Antibody replacements at the surface of an Mth938-like protein

A phenylalanine in a loop of our target meets both chains of an antibody Fv. The target is an Mth938-like domain-containing protein from Thermodesulfobacteriota.

Target sequence: MAHIDDYSFGSMTIDGHAFHEDVTIVRGKAAGGWWRKSGHLAGIQDLKDVVAARPKVLVLGTGSSGLLQIDPALPGLLREQGIELIAQPTPQAVATFNRLAQQSLDVAGAFHLTC

Starting antibody: VH: QVQLKQSGPGLVAPSQSLSITCTVSGFSLTRKLMSWVRQPPGKGLEWLGVIASYGEEFYNSALKSRLTISKDNSKSQVFLKMNSLQSEDTARYYCASPTHARGYFDYWGQGTSVTVSA VL: DVLMTQSPLSLPVSLGDQASISCRSSQSLLIGEGFNHLEWYLQKPGQSPKLLIYKVSKRASGVPNRFSGSGSGTDFTLKISRVEAEDLGVYYCFQKLFLPLTFGGGTKLEIK

Every structure and outcome here comes from computation, and none from experiment. Numbering runs sequentially along each chain, without an antibody scheme. Antibody residues are marked heavy-chain or light-chain; unmarked ones, like that phenylalanine, Phe9, belong to the target.

1. We begin with heavy-chain K32N and Y104M. The lysine rests against His20, while the tyrosine touches Ser8 and hydrogen-bonds to the Phe9 backbone. With these replacements, the predicted hold on the target loosens. Asparagine still meets His20, but methionine only grazes Phe9, and light-chain Lys96 loses its salt bridge to Asp6. The missing polar contacts may be responsible.

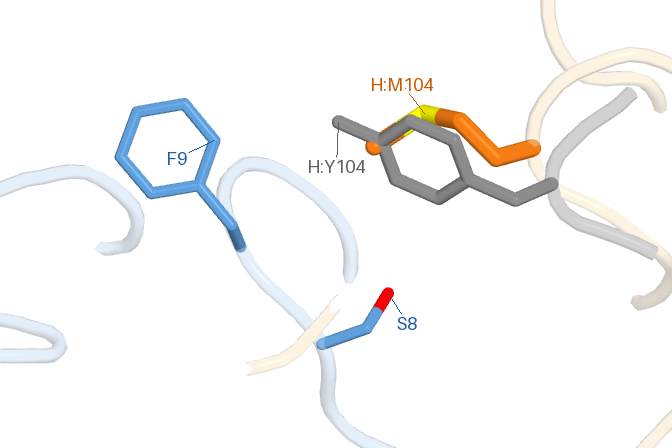
Heavy-chain Y104M beside Ser8 and Phe9, with the old side chain gray, the new one orange and target residues blue. Dashes in these pictures mark polar contacts in a single prediction; only those that persist from model to model count as bonds in the text.

2. Next come heavy-chain K32L, at that His20 contact, and light-chain F35N, where phenylalanine covers Ile4, Asp5, Asp6 and Val94. Predicted affinity is roughly maintained, and the starting design remains the running best. Leucine only brushes His20, and asparagine finds no stable partner. The contacts don't explain why this costs so little.

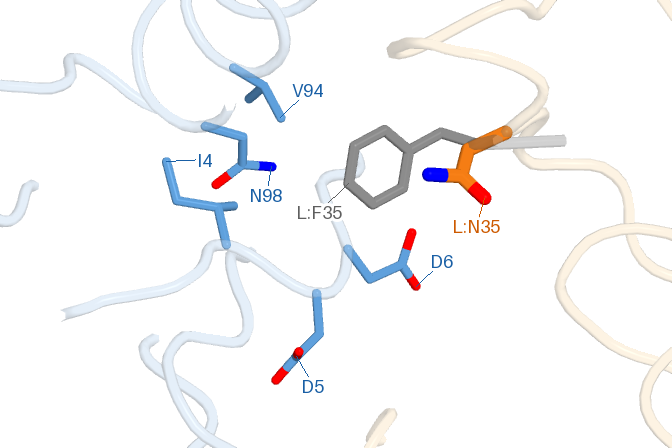
Light-chain F35N with Ile4, Asp5, Asp6 and Val94.

3. This round pairs heavy-chain T99H with light-chain I31Q. The threonine skims His20, and the isoleucine leans on Pro91. The complex is predicted to form more readily, so both carry forward. Histidine makes no lasting contact, glutamine keeps Pro91, and heavy-chain Tyr54 gains a hydrogen bond to Glu21. Other contacts disappear, leaving the cause unclear.

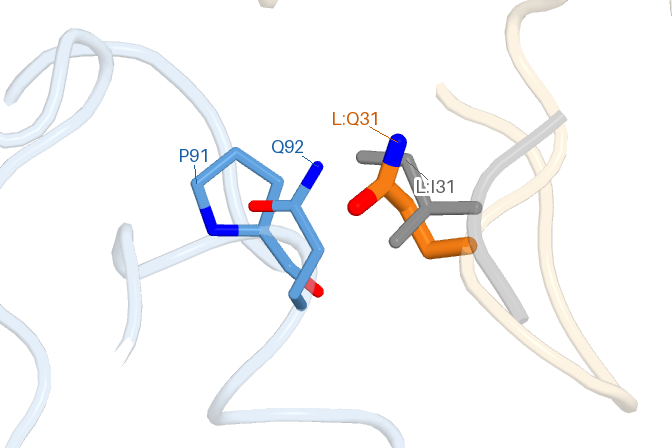
Light-chain I31Q near Pro91 and Gln92.

4. Now take heavy-chain L33P and light-chain H37S. The leucine touches Gly10; the histidine hydrogen-bonds to Asp6 and the Tyr7 backbone. This antibody is expected to bind more strongly than the running best, and takes its place. Proline meets His20, serine keeps the Tyr7 bond, and light-chain Gln31 now bonds to that backbone too. Perhaps the smaller side chains let the loops settle better.

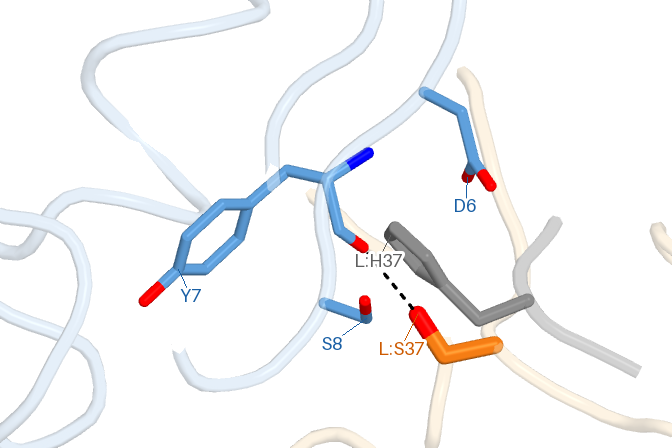
Light-chain H37S alongside Asp6, Tyr7 and Ser8.

5. Heavy-chain F58I changes a ring lying against Phe9, Thr114 and Cys115, while light-chain S37R changes the serine bonded to Tyr7. The modelled hold loosens sharply. No reliable bound arrangement emerges, so crowding by arginine and lost aromatic packing are only guesses.

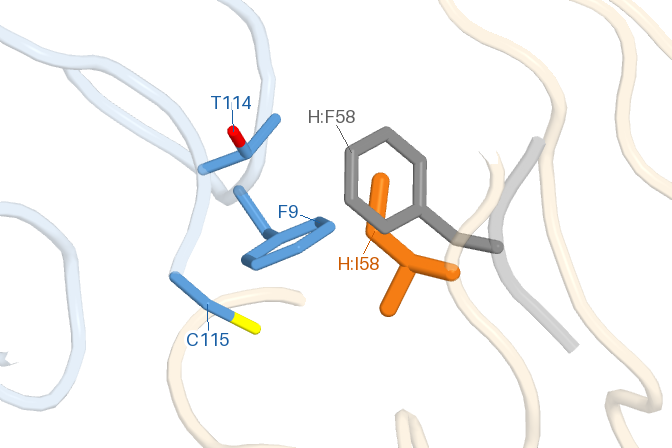
Heavy-chain F58I with Phe9, Thr114 and Cys115.

6. We turn to heavy-chain Y54F and light-chain K55V. The tyrosine contacts Glu21; the lysine touches Asp6 and hydrogen-bonds to the Asp5 backbone. Against the running best, computed affinity decreases greatly. Phenylalanine contacts Glu21 and Trp35, while valine keeps only Asp6. Losing a hydrogen bond and a positive charge beside two aspartates is a plausible cause, though neither replacement is tested alone.

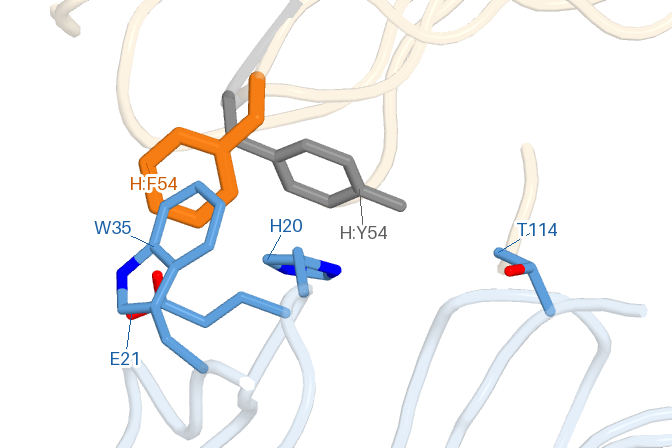
Heavy-chain Y54F near His20, Glu21 and Trp35.

7. Heavy-chain A52F and light-chain N36T both alter residues with no persistent target contact. The complex is expected to form more readily, and this becomes the running best. The new ring lies against Phe9 and Gly10, threonine stays out of contact, and light-chain Ser37 gains a hydrogen bond to Asp6. Filling space beside Phe9 probably helps, although the threonine could contribute indirectly.

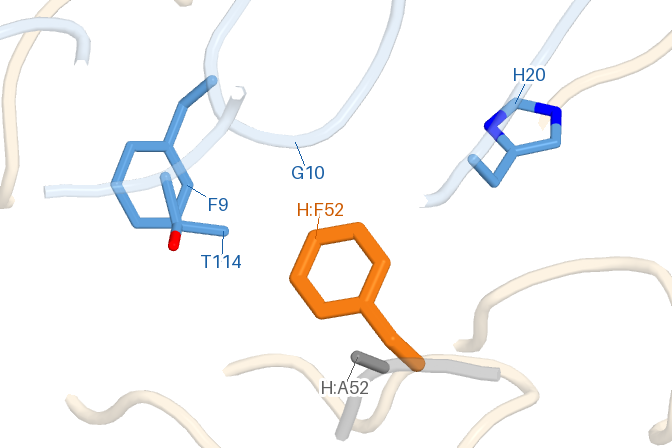
Heavy-chain A52F beside Phe9, Gly10 and His20.

8. Consider light-chain K96N and L99F. The lysine forms the Asp6 salt bridge, touches Ser8 and bonds backbone to backbone with Phe9, which the leucine also touches. This antibody is predicted to bind far more weakly than the running best. Asparagine preserves the Ser8 and Phe9 contacts, and phenylalanine adds Cys115. But Asp6 loses both the salt bridge and its bond to light-chain Ser37, which likely outweighs the added packing.

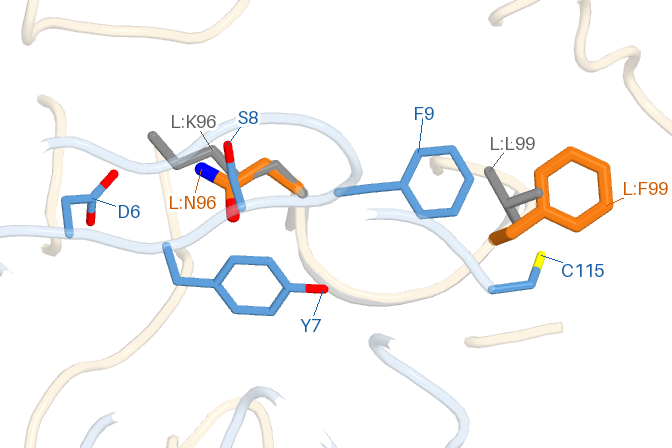
Light-chain K96N and L99F with Asp6, Ser8, Phe9 and Cys115.

9. Heavy-chain F52Y adds a hydroxyl to the ring against Phe9 and Gly10, and light-chain G34E replaces a glycine that scarcely reaches Ala95. The predicted hold loosens greatly. Tyrosine bonds to the Phe9 backbone and touches Gly10 and His20; glutamate meets Ala95. Neighbouring contacts with Ser8 and Asp5 vanish, suggesting that the added bulk or charge disturbs the fit.

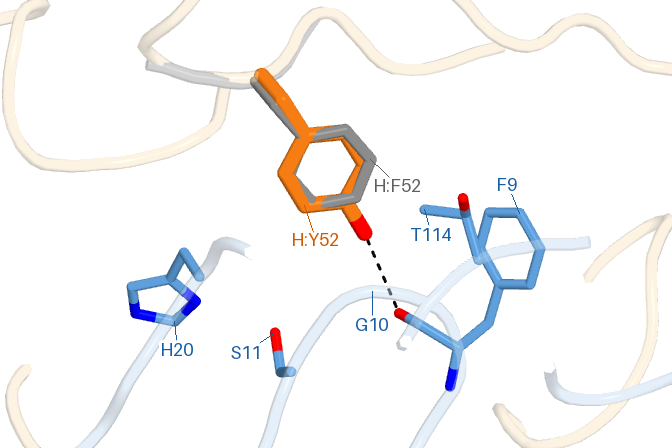
Heavy-chain F52Y near Phe9, Gly10 and His20.

10. Next are heavy-chain P98K and Y104D. The proline rests on His20, and the tyrosine engages Ser8 and the Phe9 backbone. Predicted affinity decreases steeply. Neither newcomer keeps a stable contact, and the salt bridge from light-chain Lys96 breaks. The damage seems to spread across both chains.

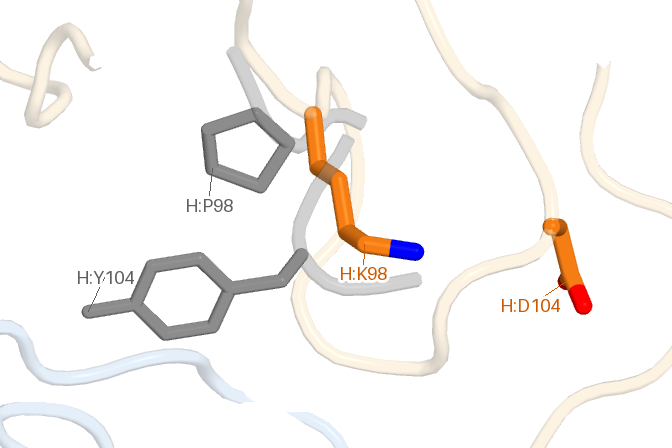
Heavy-chain Y104D and P98K, with the old antibody laid onto the new pose.

11. Light-chain S37Q and L97V change the serine bonded to Asp6 and a leucine against Tyr7 and Pro91. The modelled complex forms much less readily. Glutamine bonds to Asp6 and the Tyr7 backbone; valine loses Tyr7 but bonds through its backbone to Ser64. Asp6 switches its salt bridge from light-chain Lys96 to light-chain Lys55. Apparently the extra hydrogen bonds cannot pay for this rearrangement.

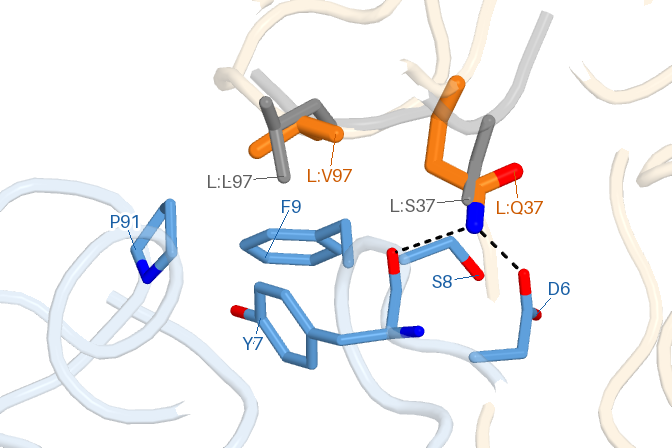
Light-chain L97V and S37Q with Asp6, Tyr7 and Pro91.

12. Now we evaluate heavy-chain Y104F and light-chain Q31D. The tyrosine bonds to the Phe9 backbone; the glutamine bonds to the Tyr7 backbone and touches Pro91. Predicted binding is far weaker than for the running best. Both bonds disappear, along with the light-chain Lys96 salt bridge. A likely reason is that neither new side chain can donate a hydrogen bond, and aspartate may also repel Asp6.

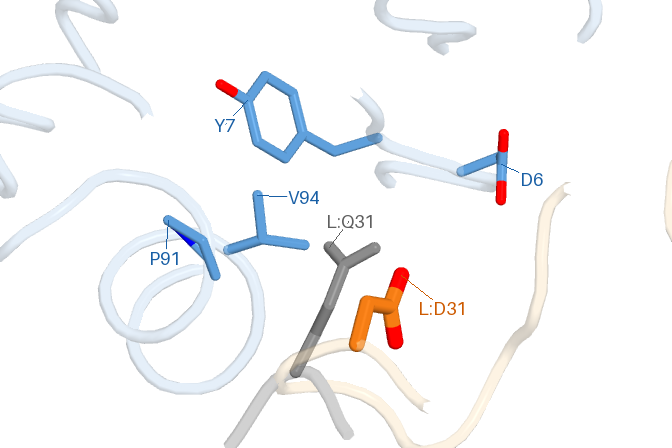
Light-chain Q31D near Asp6, Tyr7 and Pro91.

13. Heavy-chain F52H and Y104L replace two rings, one against Phe9 and Gly10, the other at Ser8 and Phe9. The computed hold loosens markedly. Histidine bonds to the Gly10 and His20 backbones but leaves Phe9, leucine has no steady partner, and the light-chain Lys96 salt bridge goes again. That loss accompanies every replacement of heavy-chain Tyr104, suggesting that the tyrosine helps align the bridge.

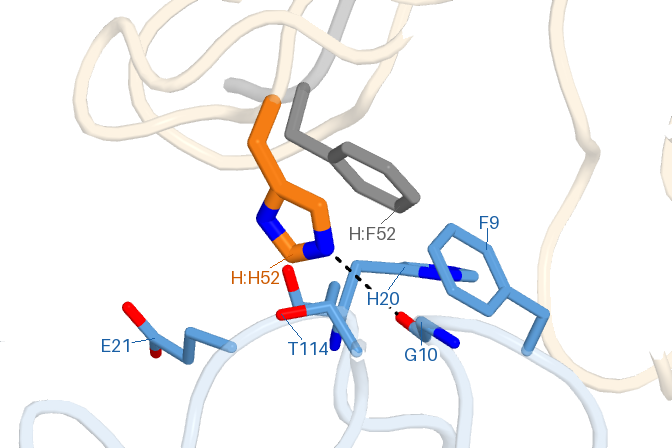
Heavy-chain F52H beside Phe9, Gly10 and His20.

14. This round brings heavy-chain Y54S and F58W. The tyrosine lies against Glu21 and Trp35, the phenylalanine against Phe9, Thr114 and Cys115. Relative to the running best, expected affinity decreases. Tryptophan keeps the same partners, whereas serine holds neither of the tyrosine's. Lost packing is the simplest explanation, though the larger ring may cost something too.

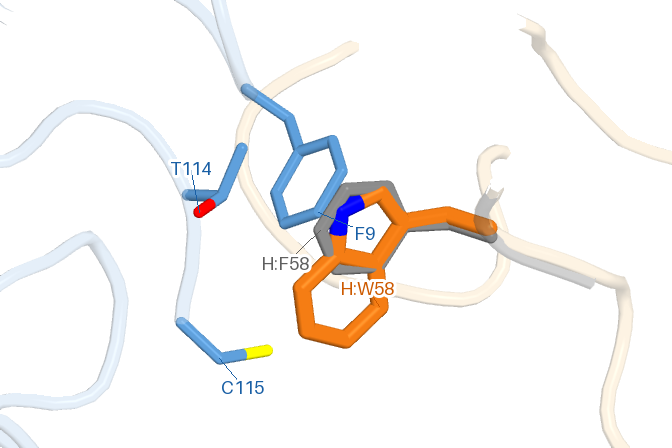
Heavy-chain F58W with Phe9, Thr114 and Cys115.

15. Heavy-chain P98I replaces the proline on His20, and light-chain F35L the ring over Asp5, Asp6 and Val94. The complex is predicted to form far less readily. Isoleucine loses contact, leucine only skims the target, and heavy-chain Tyr104 releases Ser8 and Phe9, although Asp6 gains salt bridges. Since round 2 tolerates losing the same ring, suspicion falls on removing the proline, which may shape its loop.

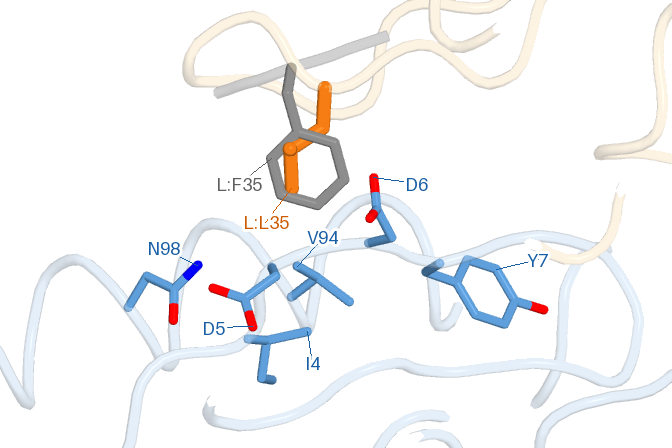
Light-chain F35L near Ile4, Asp5, Asp6 and Val94.

16. Take light-chain K55Q and L101F. The lysine engages Asp6 and the Asp5 backbone, and the leucine touches Phe9. This antibody is expected to bind much more weakly than the running best. Glutamine hydrogen-bonds to both aspartates and phenylalanine keeps Phe9, but heavy-chain Tyr104 loses its contacts. Either the missing charge or crowding around Phe9 could be responsible.

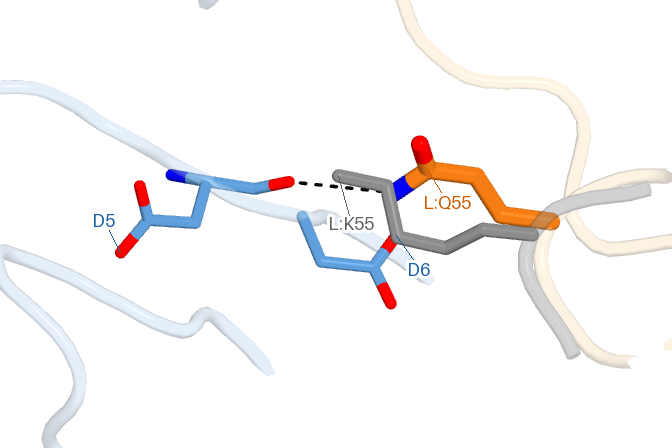
Light-chain K55Q beside Asp5 and Asp6.

The overall best comes from round 7 and is predicted to bind far better than the start, with a confidently modelled interface. It carries heavy-chain L33P, A52F and T99H, and light-chain I31Q, N36T and H37S.

Final antibody: VH: QVQLKQSGPGLVAPSQSLSITCTVSGFSLTRKPMSWVRQPPGKGLEWLGVIFSYGEEFYNSALKSRLTISKDNSKSQVFLKMNSLQSEDTARYYCASPHHARGYFDYWGQGTSVTVSA VL: DVLMTQSPLSLPVSLGDQASISCRSSQSLLQGEGFTSLEWYLQKPGQSPKLLIYKVSKRASGVPNRFSGSGSGTDFTLKISRVEAEDLGVYYCFQKLFLPLTFGGGTKLEIK

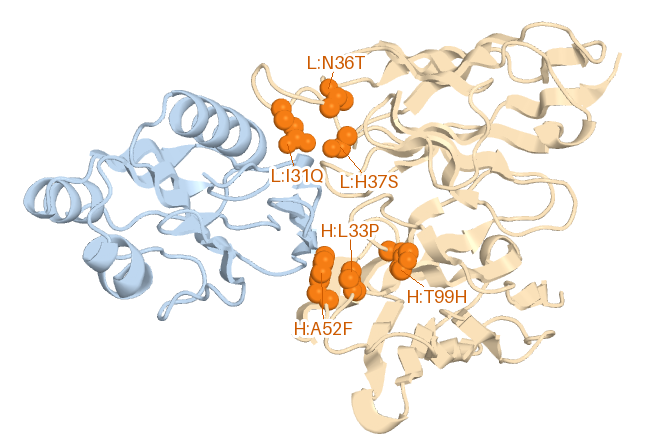
The whole final complex, with the target pale blue, the antibody pale orange and side chains that differ from the start as orange spheres.

So what does this target want? Replacements come in pairs throughout, so each preference is an inference. The predictions favor a hydrophobic enclosure for Phe9, built from heavy-chain Phe52 and Phe58 and light-chain Leu99 and Leu101, with heavy-chain Tyr104 bonding to the target's backbone. Beside Asp5 and Asp6, they favor positive charge from light-chain Lys55 and Lys96, and a small polar residue at light-chain 37. Tyr7 and Pro91 suit a neutral hydrogen-bond donor at light-chain 31 and leucine at light-chain 97. His20 suits prolines at heavy-chain 33 and 98, while Glu21 and Trp35 suit tyrosine at heavy-chain 54.

The predictions discourage replacing heavy-chain Tyr104, removing either lysine, enlarging the leucines around Phe9, or adding acidic residues along this interface. Above all, they discourage trading an established fit for extra hydrogen bonds.